# Mutating a minibinder against Vibrio mimicus arylesterase

The target was arylesterase, an ester-hydrolysing enzyme from Vibrio mimicus. Its binding site was a patch of helices and loops where prolines and aromatic rings lay among positively charged side chains.

Target sequence: SEKLLVLGDSLSAGYQMPIEKSWPSLLPDALLEHGQDVTVINGSISGDTTGNGLARLPQLLDQHTPDLVLIELGANDGLRGFPPKVITSNLSKMISLIKDSGANVVMMQIRVPPNYGKRYSDMFYDIYPKLAEHQQVQLMPFFLEHVITKPEWMMDDGLHPKPEAQPWIAEFVAQELVKHL

Starting binder, 92 residues: MRDLTEDEINQAIAQMPDEEFDAYLKEYISKLPEETRERLKNVPEEEFLDELDELGDSLLRDPDRYGMDPFEATLFVILLQFAGFDEKRFFN

Co-folded model of the target and the binder:
């Protein structure tokens, strides 16, 4: 079967829920319903920035030898106001490392709330499509933009989906991934 | 700002209104030697961001060359890290 490494943050790490309820844990069954036999390795850590993910990536690639990596990082960088150039550099290095290992890469677009204003939010959002085009990698839409419209699916912090949303997220991600498998 | 952590400086610049950001960036660019400004003005657009990286490295390595103390150099580097292609116009 194919091996998928999910490299993400709290949105993928099962934040404040049993890990078996998290969407990456549900993803193998969702993918199987689409005819894809995929083993999912969840390398996500709550709070991780793109820099944290980059630092861990070589060991994860060596240990797991995945066929595909899904990057879900940047939200914590954006919430902390990190310079867009630093975020872009980290993501670009991750993409290069993944390609050099022989794996395919899909990058999830991230959007941050407009806490820092329109200038920062627009620069941040634009990182992902520009980088995907430049390095010729597939871009997946941000699932949170579909979830935040359903208040009953969001935790009180307004940032993290509840366990009740995880099956929908798993199906969303599965649908997007089969386009690239 | 001199007592702020790098994270606090990043956040201050991230939330800075466009007019204020442009003013700060222009002020620091004006402190560069004329030959440095001219070089960045004339560099091809596809090389501009790489040239900004090289400038940033030089600023951190030798702030005195640019008439700056280490804090000023660090602040300028962070401002440059928030700049994109549009800000090339400020090196006139």

All structures and binding effects described here were computed, so however plausible they seem, they remain unmeasured predictions.

In the binder's first helix, D7 began with a salt bridge to target R80, N10 lay against target P83, and Q11, A14 and Q15 gathered around target Y116. Binder D18, F21 and E87 engaged target R119, and binder D53 paired with target K85. In helix 5, binder F82 rested on target P83, P84 and Y120. The target had an F82 of its own, but mutation positions always refer to the binder. Each round altered the running best, initially the starting binder, and its mutations were carried forward only where stated.

Round 1. Relative to the starting binder, N to S at position 10, Q to G at position 15, D to A at position 64 and F to H at position 82 made a slightly better predicted binder. S10 stayed against target P83 and added a hydrogen bond to the backbone of target G81, a plausible source of the gain. H82 kept the old ring's contacts, G15 only grazed target Y116, and loop position 64 remained without a steady partner. All four were carried forward.

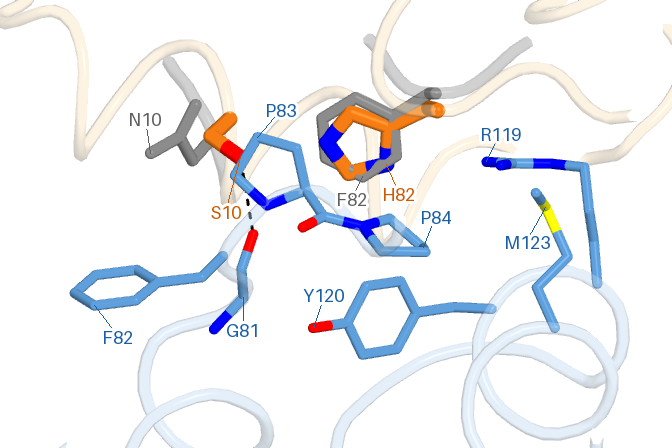
F to H at position 82 and N to S at position 10, with old side chains gray, new ones orange, and target residues including G81, P83, P84 and Y120 blue. Each close-up shows one of several predicted models, with close polar atoms joined by dashes; the text goes by what most predictions agree on, which may be fewer bonds.

Round 2. With D to E at position 7 and Q to R at position 11, the binder was predicted to bind more strongly than the running best. In helix 1, D7 had by now only brushed target R80 and F82. Glutamate, one carbon longer, formed a salt bridge with the first and leaned on the second, suggesting that reach mattered. R11 traded a hydrogen bond to the target R80 backbone for contact with target Y116. Both mutations were kept.

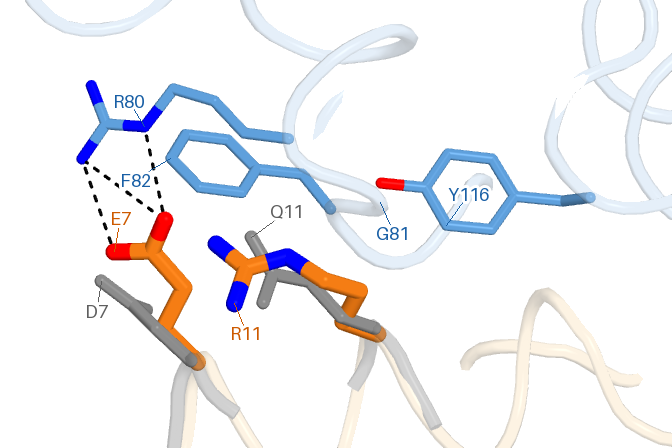
Q to R at position 11 and D to E at position 7, beside target R80, G81, F82 and Y116.

Round 3. Introduced into the running best, A to I at position 14, D to W at position 18, A to L at position 83 and G to I at position 84 produced a large loss in predicted binding. W18 in helix 2 still touched target R119 but could not form the aspartate's salt bridge. I14 and I84 found extra contacts, yet the binder shifted, breaking the links from E7 to target R80 and from S10 to target G81. The added bulk may have displaced helix 1.

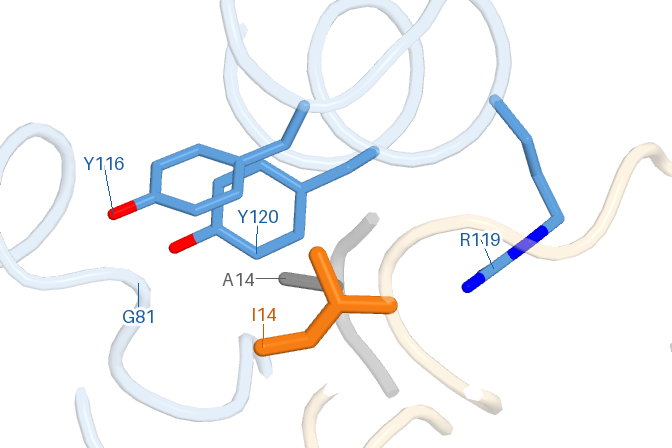
A to I at position 14, among target G81, Y116, R119 and Y120.

Round 4. Compared with the running best, R to Y at position 11 and F to W at position 85 made a poorer predicted binder. Y11 lay against target R80 instead of Y116, while loop residue W85 reached target T88 and K130. Binder Q81 also stopped packing against target K85. The larger rings seemed to rearrange contacts without improving the fit.

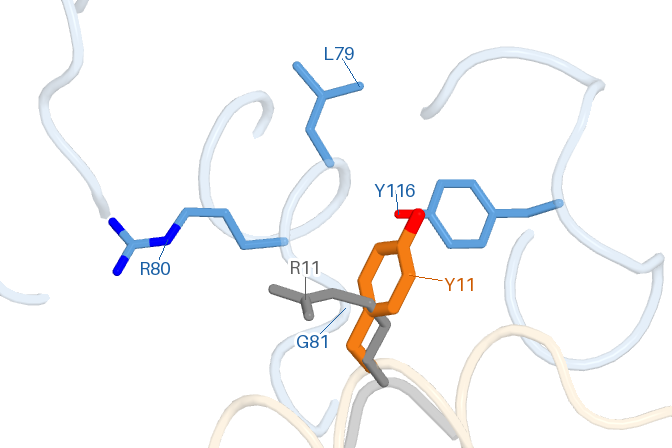
R to Y at position 11, near target L79, R80, G81 and Y116.

Round 5. This round tested S to V at position 10, I to Q at position 13, G to Y at position 15 and H to L at position 82, and the binder was predicted to bind far more weakly than the running best. It could not be placed reliably on the target, leaving its contacts unknown. Valine lacked the serine hydroxyl near target G81, and leucine removed the ring beside target P83, P84 and Y120. Either could have contributed.

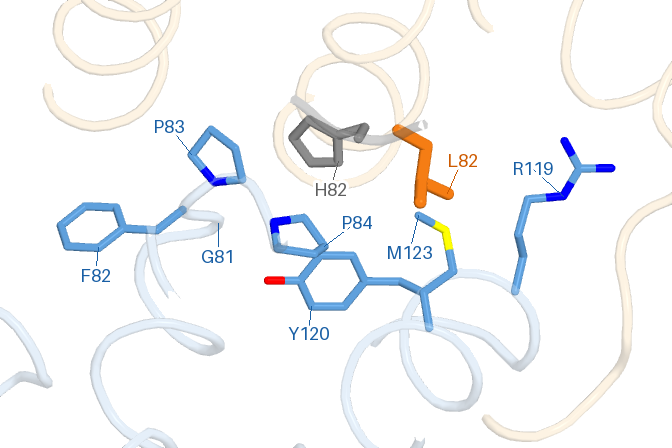
H to L at position 82, with target residues including P83, P84 and Y120.

Round 6. Placed in the running best, R to L at position 11 and F to E at position 21 caused a steep fall in predicted binding. No dependable arrangement of the complex emerged. Previously R11 had met target Y116, and F21 in helix 2 had lain against target R119. An acid might seem a natural partner for that arginine, but it would offer little of the ring's flat packing surface.

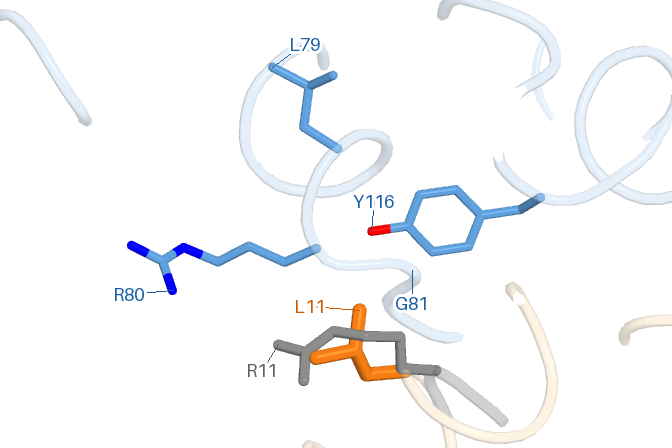
R to L at position 11, alongside target L79, R80, G81 and Y116.

Round 7. Relative to the running best, G to A at position 15 and A to M at position 83 made a roughly equivalent predicted binder. A15 skimmed target Y116 as glycine had, and loop residue M83 only brushed target K85 and M123. Neither side chain engaged much surface, which probably explained the tolerance. The running best was unchanged.

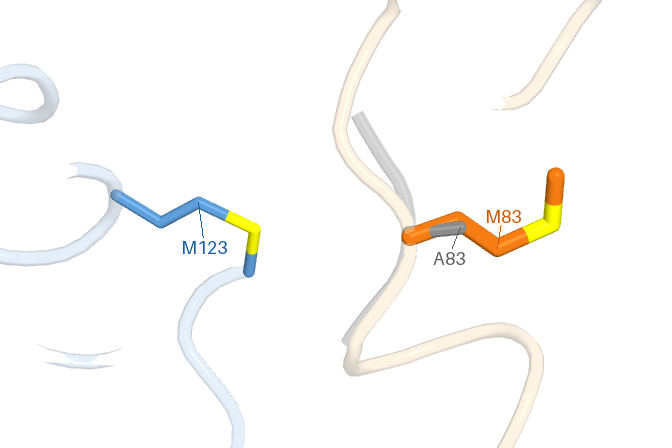
A to M at position 83, shown with target M123.

Round 8. With E to D at position 7, S to K at position 10, Q to D at position 81 and H to F at position 82, the binder was expected to bind far more weakly than the running best. In helix 5, D81 added a salt bridge to target K85, and the new phenylalanine kept the histidine's partners. However, D7 and K10 had no stable contacts, giving up their predecessors' hold on target R80 and G81. The new charge pair apparently could not compensate.

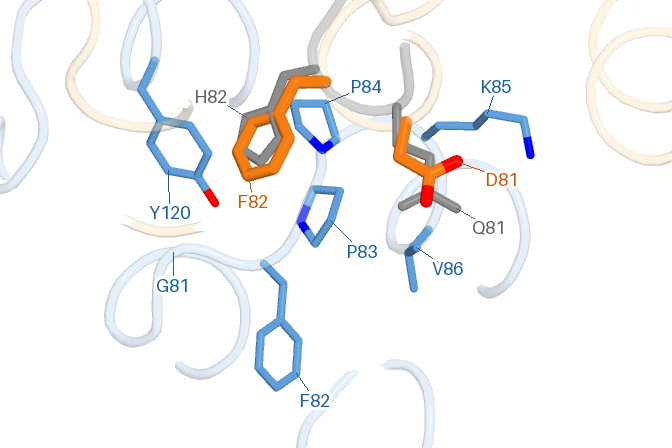
H to F at position 82 and Q to D at position 81, with target residues including P83, P84, K85 and Y120.

Round 9. Introduced into the running best, A to M at position 14 and F to L at position 85 produced a large predicted loss in binding. M14 touched target G81 as well as Y116 and Y120, and L85 settled against target K130. Meanwhile S10 left target P83, R11 left target Y116, and D18 lost its salt bridge to target R119. A long side chain in alanine's place may have pushed these neighbours away.

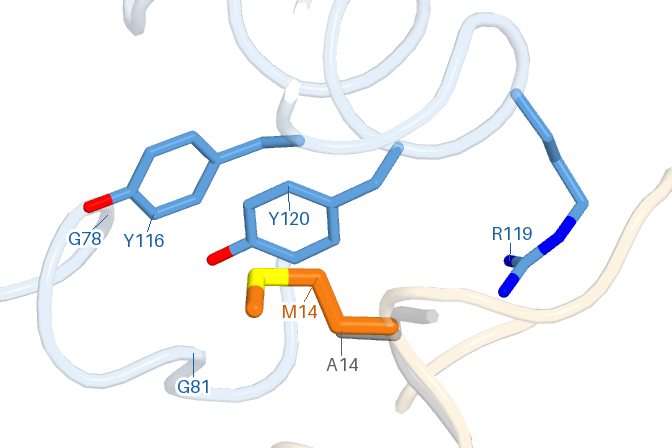
A to M at position 14, among target G78, G81, Y116, R119 and Y120.

Round 10. Against the running best, A to I at position 14 and H to F at position 82 made a much poorer predicted binder. I14 exchanged target Y116 for G81, and binder F82 exchanged target P83 for M123. Binder R11 again lost target Y116. Crowding at position 14 was a reasonable inference, although the ring change could not be separated from it.

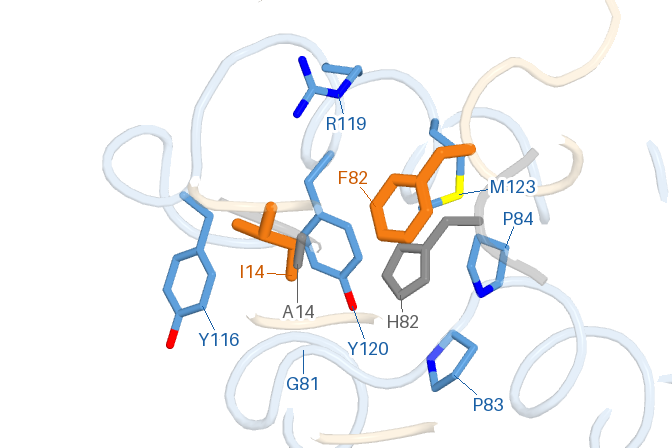
H to F at position 82 and A to I at position 14, with target residues including G81, P83, Y116 and Y120.

Round 11. Carrying R to D at position 11 and G to I at position 15, the binder was predicted to bind far more weakly than the running best. Its placement was too uncertain for contacts to explain the result. Both positions had faced target Y116, where a short acid and a bulky branched side chain may have fitted poorly.

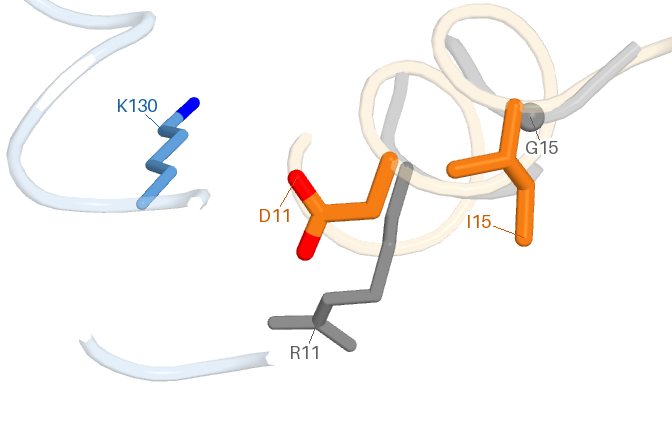
R to D at position 11 and G to I at position 15, with the old binder overlaid on the new pose and target K130 drawn.

Round 12. Added to the running best, A to M at position 14 and H to F at position 82 brought a large drop in predicted binding. Both kept the earlier packing partners, and M14 again reached target G81. Yet binder I13 and M16 lost their backbone hydrogen bonds to target R119, and R11 came off target Y116. Bulk at position 14 again seemed to disturb the seating of helix 1.

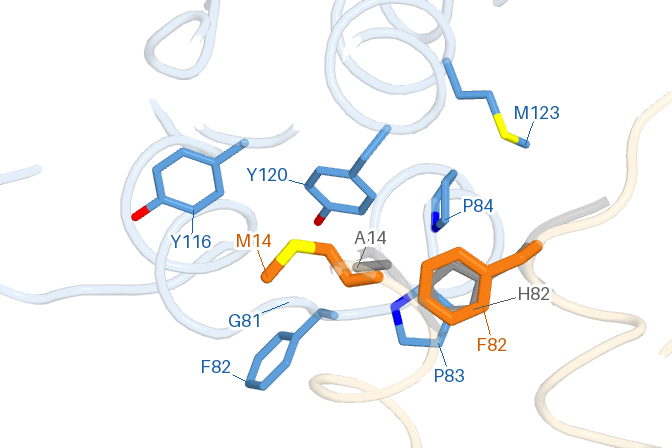
H to F at position 82 and A to M at position 14, near target residues including G81, P83, Y116 and Y120.

Round 13. Relative to the running best, A to V at position 14 and F to D at position 85 made a poorer predicted binder. V14 met target G81 in place of Y116, and the same backbone bonds to target R119 disappeared. F85 had grazed target K130, whereas D85 had no lasting contact in this complex. Even valine appeared too large for position 14, though it was not tested alone.

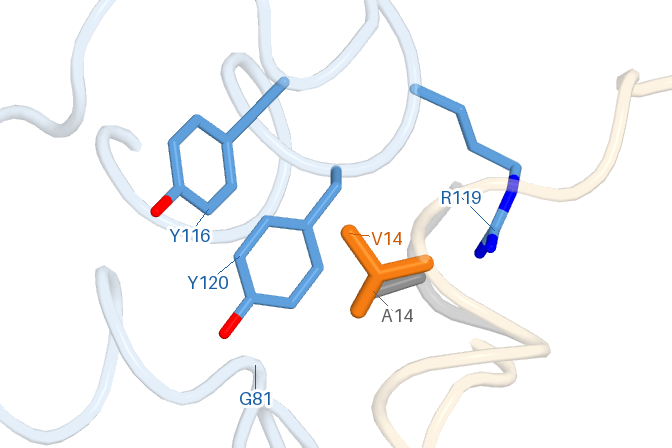
A to V at position 14, beside target G81, Y116, R119 and Y120.

Round 14. This round tested S to Q at position 10 and F to Y at position 21, giving a binder predicted to bind far more weakly than the running best. Q10 retained target P83 but lacked the hydrogen bond to target G81, perhaps being too long to make it. Y21 lay against target R119 as before. These modest contact changes did not fully explain so large a loss.

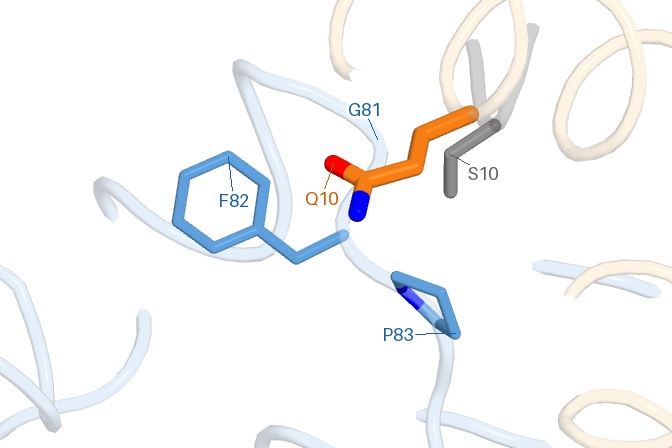
S to Q at position 10, next to target G81, F82 and P83.

Round 15. Introduced into the running best, I to E at position 13 and L to D at position 49 produced a severe loss in predicted binding. No trustworthy placement was found. I13 had bonded to target R119 through its backbone, and L49 in helix 4 had only skimmed target K85, so direct contacts explained little. Replacing two hydrophobic residues with acids might have unsettled the binder's own fold.

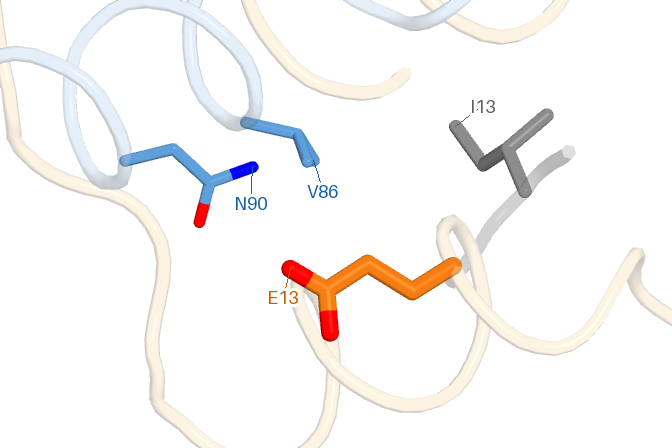
I to E at position 13, with the old binder overlaid on the new pose and target V86 and N90 drawn.

Round 16. Compared with the running best, I to T at position 29, E to A at position 51, A to Q at position 83 and G to E at position 84 made an about equally good predicted binder. Positions 29 and 51 stayed out of steady contact, and Q83 merely brushed target M123. Loop residue E84 gained packing with target M123 and a salt bridge to target K130, perhaps offset by the loss of glycine's flexibility. None was kept.

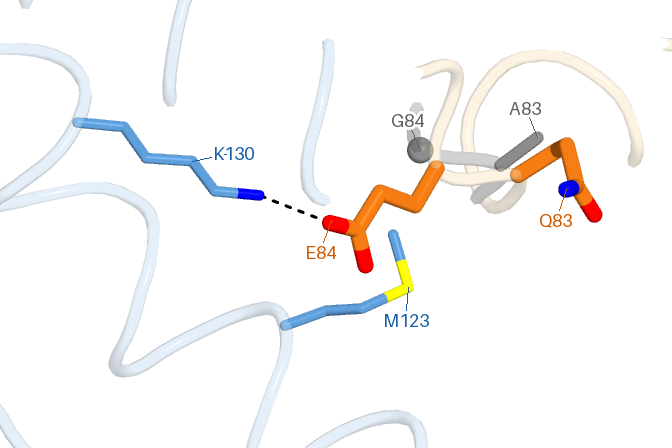
G to E at position 84 and A to Q at position 83, with target M123 and K130.

Round 17. With S to N at position 10, G to Q at position 15, A to M at position 83 and G to A at position 84, the binder was expected to bind far more weakly than the running best. N10 touched target G81 without the hydrogen bond, and Q15 met target Y116 while R11 lost it. M83 had been tolerated in round 7, and A84 simply rested on target M123, making the two helix 1 reversions the likelier causes.

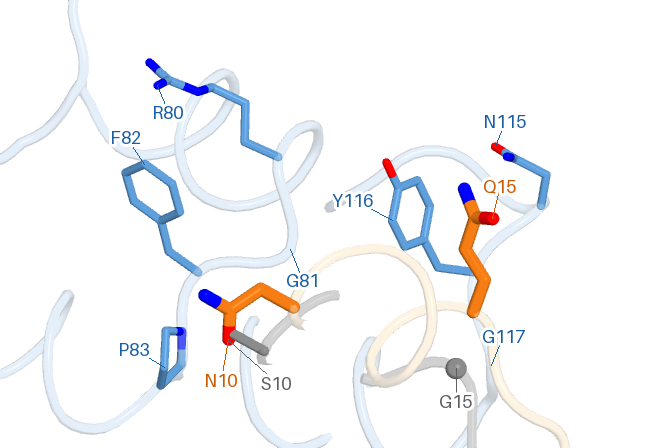
S to N at position 10 and G to Q at position 15, with target residues including G81, P83 and Y116.

Round 18. Placed in the running best, R to Q at position 11 and F to M at position 21 produced a loss in predicted binding. Q11 kept target Y116 and bonded to the target R80 backbone, while M21 still touched target R119. Binder D22 gained a salt bridge to that arginine, but the backbone bonds to it from I13 and M16 vanished. The F21 ring may have helped hold it in position.

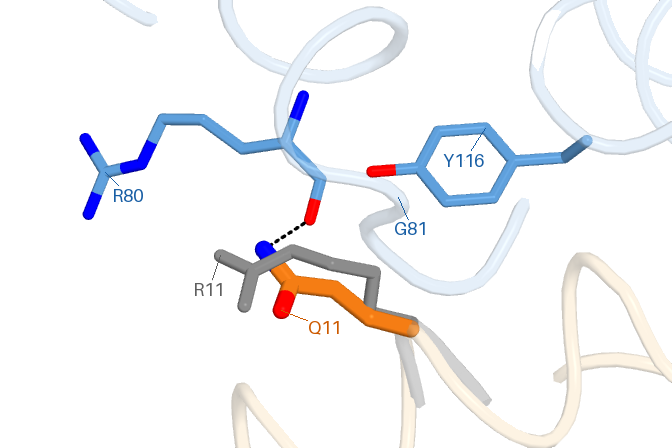
R to Q at position 11, near target R80, G81 and Y116.

Round 19. Relative to the running best, I to S at position 29 and F to D at position 85 made a slightly better predicted binder. D85 formed a salt bridge with target K130, which phenylalanine had only grazed, while position 29 in helix 2 still had no steady partner. Target K85 exchanged its salt bridge with binder D53 for one with E87 and bonded to the backbones of binder L80 and A83. The new pairings may have helped, but D85 had found no partner alongside V14 in round 13, so its value seemed to depend on context. Both mutations were kept.

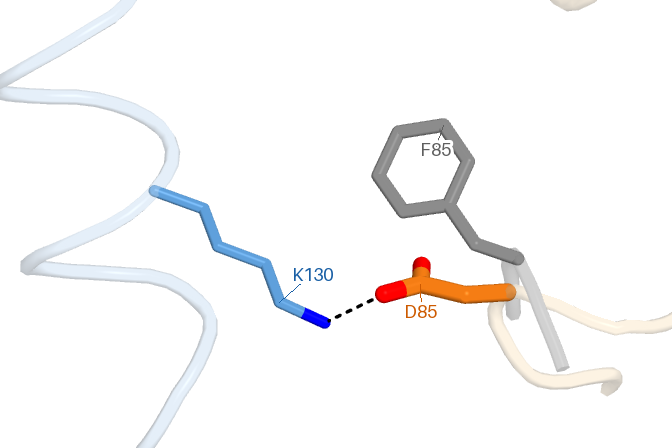
F to D at position 85, shown with target K130.

The best design overall came from round 19 and combined the mutations of rounds 1, 2 and 19. It was predicted to bind far better than the starting binder, with a confidently modelled interface.

Final sequence: MRDLTEEEISRAIAGMPDEEFDAYLKEYSSKLPEETRERLKNVPEEEFLDELDELGDSLLRDPARYGMDPFEATLFVILLQHAGDDEKRFFN

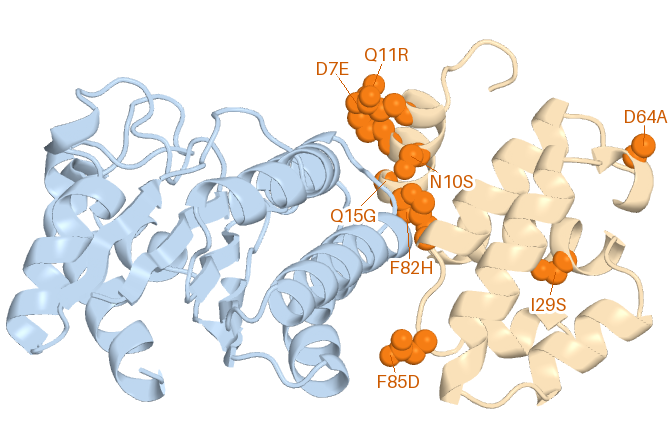
The whole final complex, with the target pale blue, the binder pale orange and side chains that differ from the start as orange spheres.

Against this target, the predictions favored a closely seated first helix. That meant a long acid at position 7 for target R80, a serine at 10 for the target G81 backbone, an arginine at 11 against target Y116, an alanine at 14 against target Y116 and Y120, and glycine or alanine at 15. They also favored surrounding target R119 with an acid at 18, a phenylalanine at 21 and backbone hydrogen bonds from 13 and 16. Further along, the preferred binder placed Q81 against target P83, H82 against target P83, P84 and Y120, and acids at 85 and 87 opposite target K130 and K85, respectively.

The predictions disfavored larger side chains at 10 and 14, bulk at 15, replacement of R11, F21 or H82, and acids in place of the hydrophobic I13 and L49. Positions 29, 51, 64 and 83 appeared more forgiving. Because mutations always came in groups, each preference was an inference, but extra contacts generally failed to improve predicted binding when they cost the binder its hold on target R80, G81, Y116 or R119.